# Fitting an antibody to holo-[acyl-carrier-protein] synthase

How does an antibody grip a surface that mixes polar and greasy side chains? This site on holo-[acyl-carrier-protein] synthase from Undibacterium offers leucine and valine to bury, alongside amides and carboxylates that need new partners when they give up water.

Target: MIFGIGTDIVRSARIEQALQKREGRFAEKILGPQELNAFHYRSQPHFSKAVRYLATRFAAKEALSKAMGTGFRNPLSWHGVQVLNSDNGRPIFVFGEELQAWFQSRRLSAHVTISDEHEYAVAFVVIESLDSVCQK

Starting antibody Fv: VH: EVQLVESGGGLVQPGRSLRLSCAASGFTFSKSNMHWVRQVPGKGLEWVSGIYWYGGTSGYVKSVKGRFTISRDNAKNSLYLQMNSLRAEDTALYYCVKGGYDSSGYNYLGSWGQGTLVTVSS VL: DIQMTQSPSTLSASVGDRVTITCRASQSVYSYLAWYQQKPGKAPKFLIYKAKKRARGTPSRFSGSGDGTEFSLTISSLQPDDFATYYCLELFSSKYTFGQGTKVEIK

Backbone model:
Amino acid sequence: MIFGIGTDIVRSARIEQALQKREGRFAEKILGPQELNAFHYRSQPHFSKAVRYLATRFAAKEALSKAMGTGFRNPLSWHGVQVLNSDNGRPIFVFGEELQAWFQSRRLSAHVTISDEHEYAVAFVVIESLDSVCQK
Amino acid sequence: EVQLVESGGGLVQPGRSLRLSCAASGFTFSKSNMHWVRQVPGKGLEWVSGIYWYGGTSGYVKSVKGRFTISRDNAKNSLYLQMNSLRAEDTALYYCVKGGYDSSGYNYLGSWGQGTLVTVSS
Amino acid sequence: DIQMTQSPSTLSASVGDRVTITCRASQSVYSYLAWYQQKPGKAPKFLIYKAKKRARGTPSRFSGSGDGTEFSLTISSLQPDDFATYYCLELFSSKYTFGQGTKVEIK
């Protein structure tokens, strides 16, 4: 059963502009530790690839916020979730302790898909209820 | 191929300062995250601090936060640990460690130096 | 902060034995776990990362298993070269945490 859905689209130029203001501190605001490793790994040969990476994670976390219906407030924070890749390359959510507890206590599971072109990143999130019994 | 040579250890009195250096070669230092790991002789390993390739600090173990500062100079292929307000419990062998990151997104500690011994004693 | 607990602390075994060392995390570290071997007077040697993937040069008798909070390192047929201390390491957080170590010694 679907608990909620969310989508977000982000222009890469917006992300690049935010990065230029803060010499990479914007990336540290949005990304968790493993995401920061991936972002910086991409920066050395091609900064545009790092910008696109950050745009995808920004869009995915915004889409999660919309699917949860809570906004970026307790239990959701920028560092309280990471968007990492599974062994087959698919994006997955990895939750911090507080957010993990929030999902577990409600028996919810989140799924994310991401698509990007050089100008835009889009993310789509589905939160499903693991209960066969409806209804709050 | 990868070589990490620590220096700057020695005997020092409590409350004093010491600066460790690590000279790196055999890899692209400016693309690697770097770490300090320490070990009291005969005891286990303790991660001390890490630094991202671009110079941002990933963190410090609680017992050294506020006293130790990790830094790097990519032009000199060098990693540093400034250790202030040293205590007896900081006595350990300090390893310079090269971080790694595979294409699937998994980090690891790869190559280790031989270590430099720091002894904090009156 | 994440706490890592290894068991046993010490293990006595003979050449040819199958040995298993376990590592428990205080919270999920997913597959961000590595294993290291250390012999006296030497720096640690990188064995396993991603919980299960052997580092280059790690003999096939070493295997890792687990995810989340429970992990194991298994040596299928212990060799004389394998008597050492083994450490697990979580690399999920920005602060890394070693287990306390497991000494494998000759019986």

Numbering is sequential along each chain, and antibody residues are marked heavy or light. All structures and outcomes come from computational prediction, and none is confirmed by experiment.

## The light chain and the target's strands

Problem: Light F92 rests on target V94 and makes a backbone hydrogen bond to target Q34. Is light F92W likely to reinforce the interaction?

Solution: Yes, binding is predicted to strengthen, and the substitution is kept. Tryptophan retains both contacts and adds packing against target Q34 and L84, probably because its larger ring spans more of the patch.

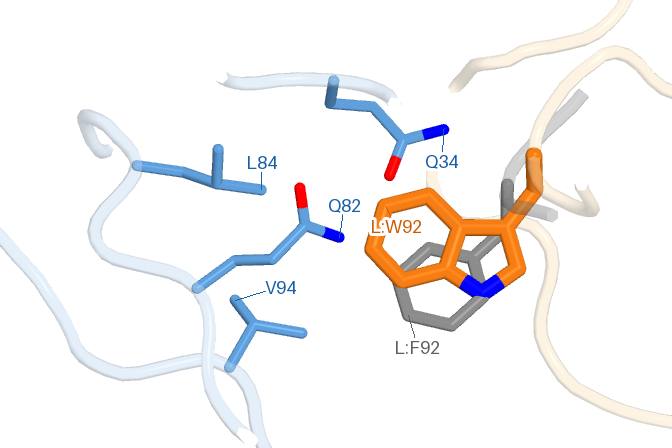
Light F92W near target Q34, Q82, L84 and V94, with the old side chain gray, the new one orange and target residues blue. Only one of the repeated predictions is pictured each time, with dashes for its possible hydrogen bonds; the text counts only contacts that most of the models share.

## The loops around the helical face

Problem: Heavy K31 contacts target Q44, while heavy Y101 hydrogen-bonds to target N37 and lies against N37 and Y41. Do heavy K31L and Y101T make the antibody less effective?

Solution: No, it is predicted to be about equally effective, and neither is kept. Leucine preserves the target Q44 contacts. Threonine reaches only target Y41, but heavy G105 and N107 engage target N37, perhaps compensating.

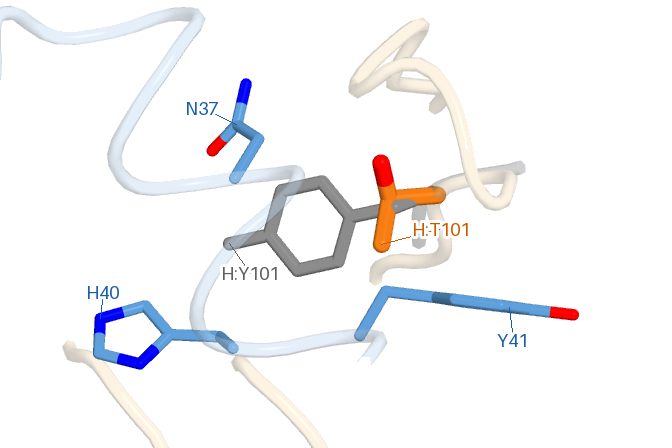
Heavy Y101T near target N37, H40 and Y41.

Problem: Heavy Y52 and Y54 cover target L36, and heavy Y54 hydrogen-bonds to target E28, which heavy G56 grazes. Is the heavy Y52I, Y54R, G56N mutant stronger or weaker than the best design so far?

Solution: Far weaker, by prediction, and it is dropped. No reliable pose emerges. Losing two aromatic rings may matter, but the three effects cannot be separated.

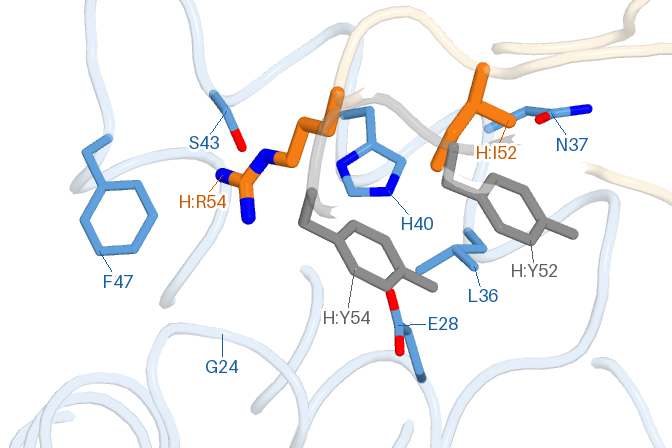
Heavy Y54R and Y52I amid target residues including E28, L36 and H40.

Problem: Heavy S103 touches target Y41 and makes a backbone hydrogen bond to target R42. Does heavy S103A make a better binder?

Solution: No, a worse one is predicted, so serine stays. The mutant's placement is uncertain, leaving no contacts to explain the loss.

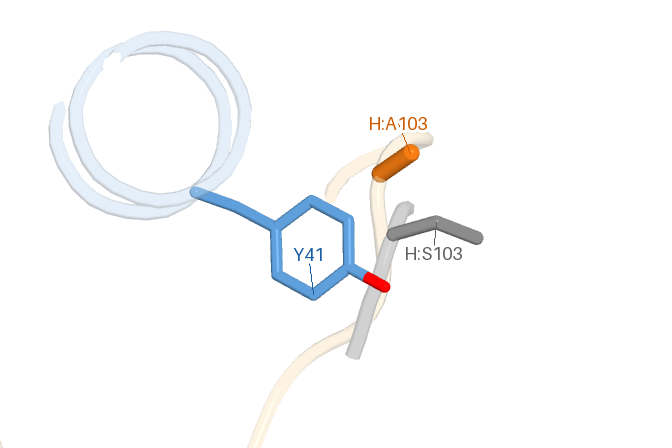
Heavy S103A beside target Y41.

Problem: Heavy N107 grazes target N37, light Y32 leans on target Q34, and light K52 has no lasting contact. Classify heavy N107P with light Y32F and K52S as affinity-enhancing, affinity-reducing or neutral.

Solution: Strongly affinity-reducing in the prediction, and discarded. With three changes and no dependable structure, the cause is unresolved.

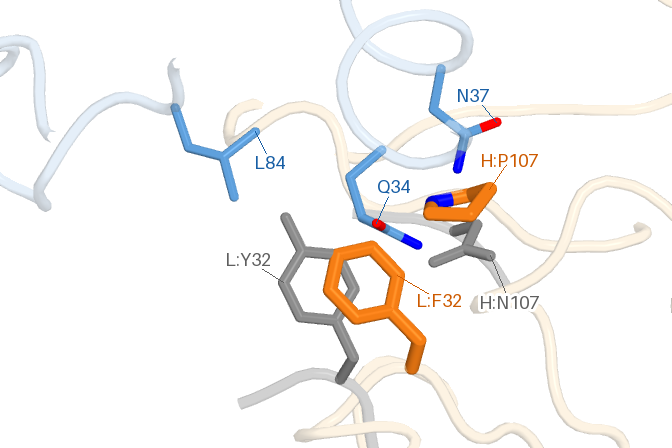
Light Y32F and heavy N107P near target Q34, N37 and L84.

Problem: Heavy Y54 sits against target E28 and L36, hydrogen-bonding to the glutamate. Is heavy Y54W alone likely to reinforce the interaction?

Solution: No, predicted binding is badly undermined, and tyrosine stays. The mutant cannot be placed with confidence. Plausibly, the bulkier indole cannot reproduce tyrosine's fit and hydrogen-bond geometry.

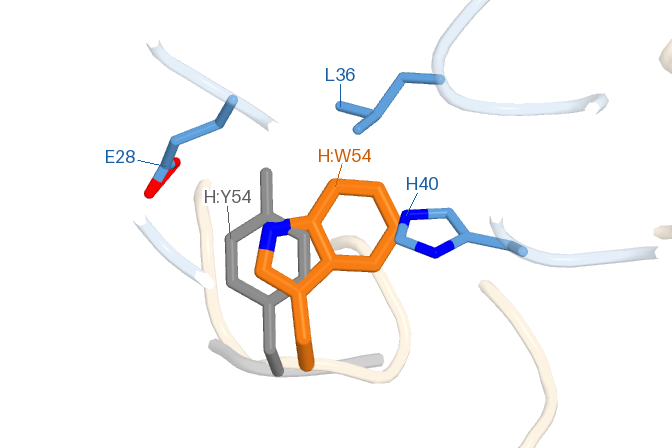
Heavy Y54W laid onto the earlier design's pose, near target E28, L36 and H40.

Problem: Heavy Y54 and Y101 hydrogen-bond to target E28 and N37 respectively, while heavy G99 makes no consistent contact. Do heavy Y54D, G99Q and Y101F make the antibody less effective?

Solution: Yes, far less effective as modelled, and none is kept. The pose is unsettled. Aspartate might repel target E28, though this mutant does not isolate that effect.

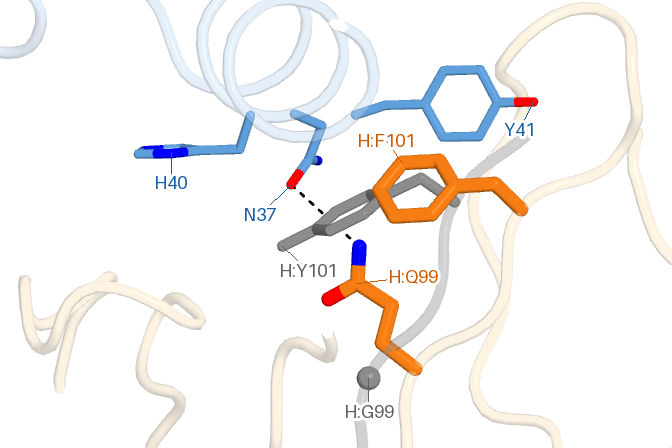
Heavy Y101F and G99Q near target N37, H40 and Y41.

## Contacts across both chains

Problem: Heavy W53 packs against and hydrogen-bonds to target H40. Heavy G105 skims target Q34, N37 and A38, and light W92 covers target Q34, L84 and V94. Is binding stronger or weaker with heavy W53F and G105L plus light W92F?

Solution: Predicted binding is far weaker, so the mutant is dropped. No trustworthy pose results. Undoing the earlier gain at light 92 probably contributes, but the heavy substitutions may too.

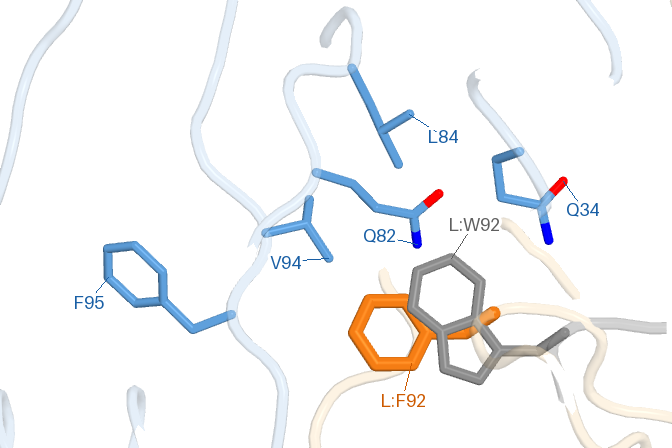
Light W92F near target Q34, Q82, L84, V94 and F95.

Problem: Heavy Y52 rests on target L36, and heavy G105 brushes target Q34, N37 and A38. Do heavy Y52H and G105W make a better binder?

Solution: No, a far worse one is predicted, and both are discarded. The binding geometry is uncertain. Tryptophan may crowd the helix, or histidine may suit the leucine poorly.

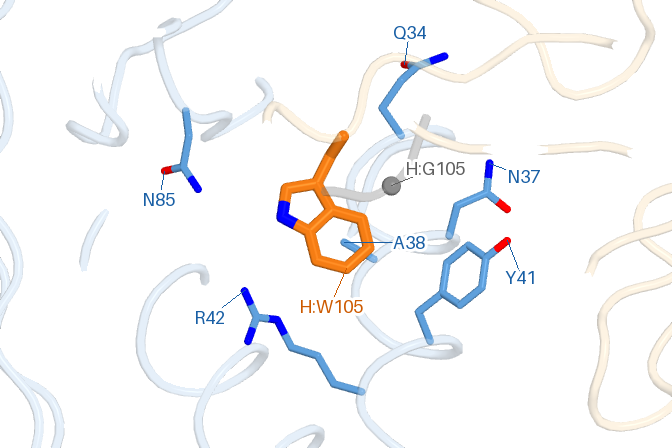
Heavy G105W amid target residues including Q34, N37, A38 and Y41.

Problem: Light Y30 lies on target V94, and light Y32 on target Q34. Classify the effect of light Y30R with Y32H on affinity.

Solution: Sharply affinity-reducing as computed, so both tyrosines stay. No convincing pose is found. The more polar replacements may lose the packing that these rings supply.

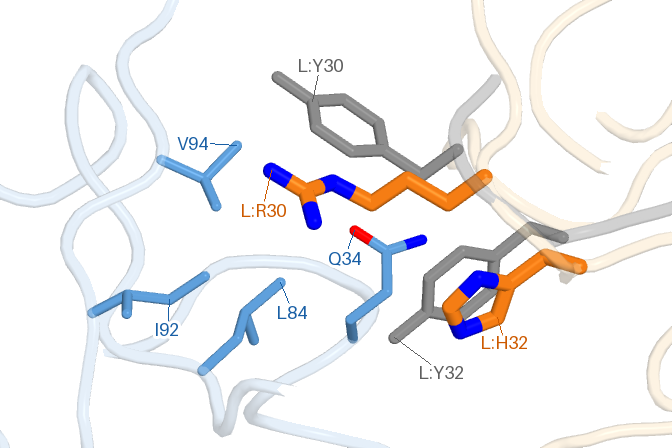
Light Y30R and Y32H near target Q34, L84, I92 and V94.

## The CDR3 loops and their neighbours

Problem: Heavy Y101 contacts target N37 and Y41, heavy D102 grazes target Y41, and heavy S103 meets target Y41 and R42. Are heavy Y101F, D102I and S103G likely to reinforce the interaction?

Solution: Yes, reinforcement is predicted, making this the best design so far. Phenylalanine loses the hydrogen bond to target N37 but packs against N37, H40 and Y41. Isoleucine makes no stable contact, and glycine only skims target Y41. Heavy Y52 and N107 gain packing on target H40 and N37 respectively. The loop may settle better, though no single substitution earns the credit.

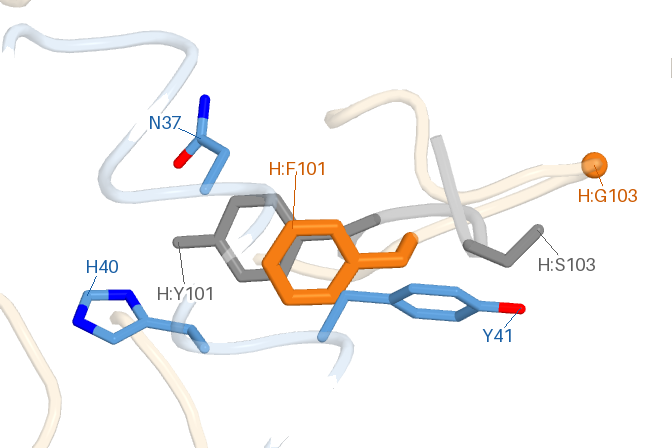
Heavy Y101F and S103G near target N37, H40 and Y41.

Problem: Heavy G103 and G105 lightly touch target Y41, while light Y32 rests on target Q34. Do heavy G103E and G105D with light Y32F make the antibody less effective?

Solution: Yes, far less effective by prediction, and none is kept. Glutamate finds no steady partner, aspartate meets target A38, and phenylalanine retains target Q34. Heavy S104 gains target Y41, but heavy F101 loses target H40. Replacing glycines with acids may distort the loop, although the missing tyrosine hydroxyl could also matter.

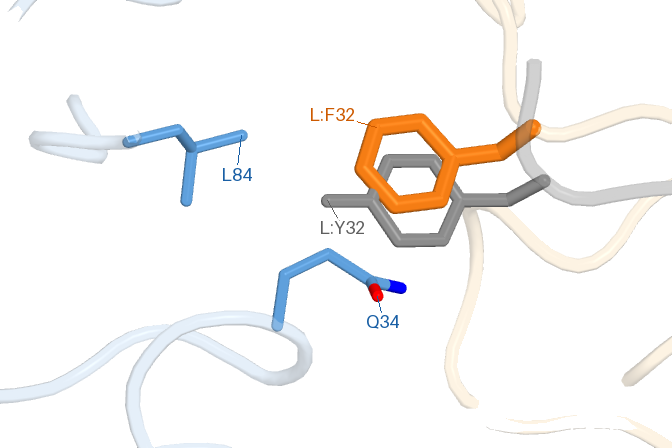
Light Y32F near target Q34 and L84.

Problem: Heavy N107 now packs against target N37, and light S93 grazes target P33. Is heavy N107P with light S93N stronger or weaker than the best design so far?

Solution: Stronger, as modelled, and both carry forward. Their own contacts are unchanged. Heavy K31 gains a backbone hydrogen bond to target H40 and heavy W53 reaches target F39, while heavy Y52 and Y54 leave target H40. Proline may stiffen the loop and shift the fit. Its presence in an earlier losing mutant evidently did not rule it out.

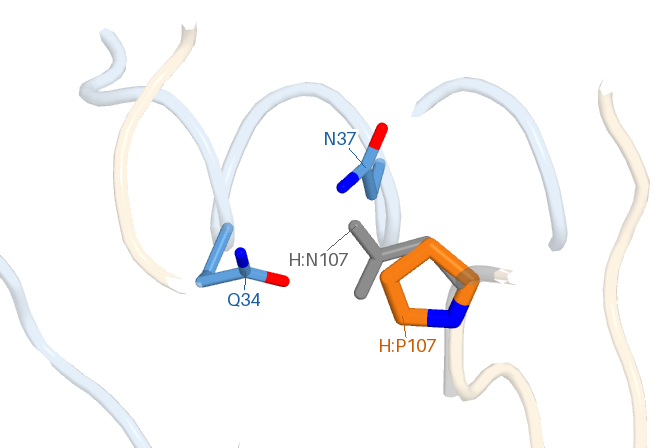
Heavy N107P near target Q34 and N37.

Problem: Heavy N33 only brushes target N37 and H40. Does heavy N33L make a better binder?

Solution: No, predicted binding is about the same, and asparagine stays. Leucine grazes target H40, and light K50 gains a salt bridge to target D87. Heavy 33 seems to contribute little here.

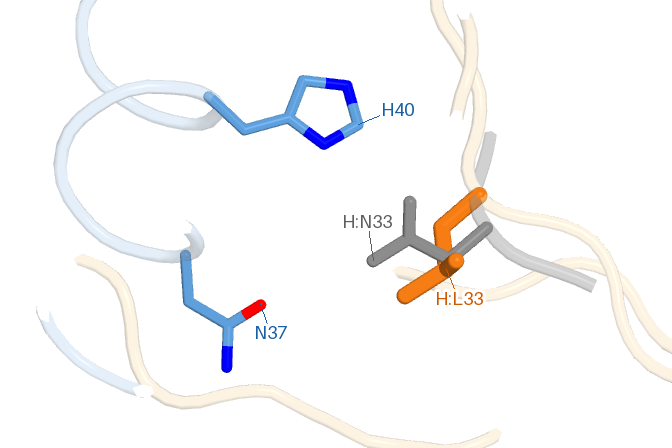
Heavy N33L near target N37 and H40.

Problem: Light L91 makes a backbone hydrogen bond to target Q34, and light N93 skims target P33. Classify the effect of light L91T with N93S on affinity.

Solution: Affinity-enhancing in the prediction, and both are kept, restoring serine at light 93. Both positions contact the target as before, so the contacts do not explain the gain.

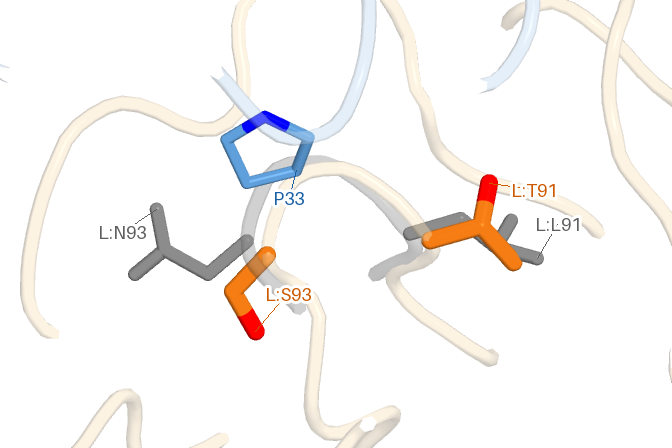
Light L91T and N93S with target P33.

## The whole interface

The best design overall carries heavy Y101F, D102I, S103G and N107P with light L91T and F92W. It is predicted to bind far better than the start, with a confidently modelled interface.

Final design: VH: EVQLVESGGGLVQPGRSLRLSCAASGFTFSKSNMHWVRQVPGKGLEWVSGIYWYGGTSGYVKSVKGRFTISRDNAKNSLYLQMNSLRAEDTALYYCVKGGFIGSGYPYLGSWGQGTLVTVSS VL: DIQMTQSPSTLSASVGDRVTITCRASQSVYSYLAWYQQKPGKAPKFLIYKAKKRARGTPSRFSGSGDGTEFSLTISSLQPDDFATYYCLETWSSKYTFGQGTKVEIK

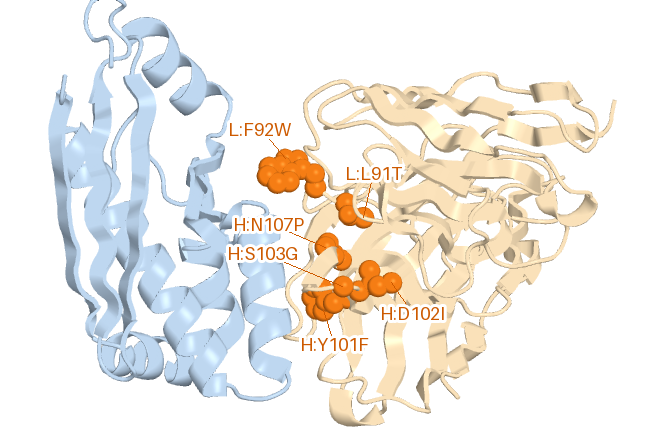
The final complex, with the target pale blue, the antibody pale orange and side chains that differ from the start as orange spheres.

The predictions favor aromatic rings sized to each patch. The clearest case is tryptophan at light 92, over target Q34, L84 and V94, flanked by light Y30 and Y32. Along the helices, heavy Y52 and W53 together cover target L36, F39 and H40, heavy Y54 meets target G24, R25 and E28, and heavy F101 spans target N37, H40 and Y41.

Backbone hydrogen bonds link light T91 and W92 to target Q34, and heavy K31 to target H40 and Q44. Light K50 supplies a positive charge for target D87. Heavy F101, I102, G103 and P107 and light T91 have support only in combination with other changes.

The predictions argue against tryptophan at heavy 54. More tentatively, since those changes came in groups, they disfavor charge there, bulky or acidic residues at heavy 105, and replacing heavy Y52, heavy W53, light Y30 or light Y32.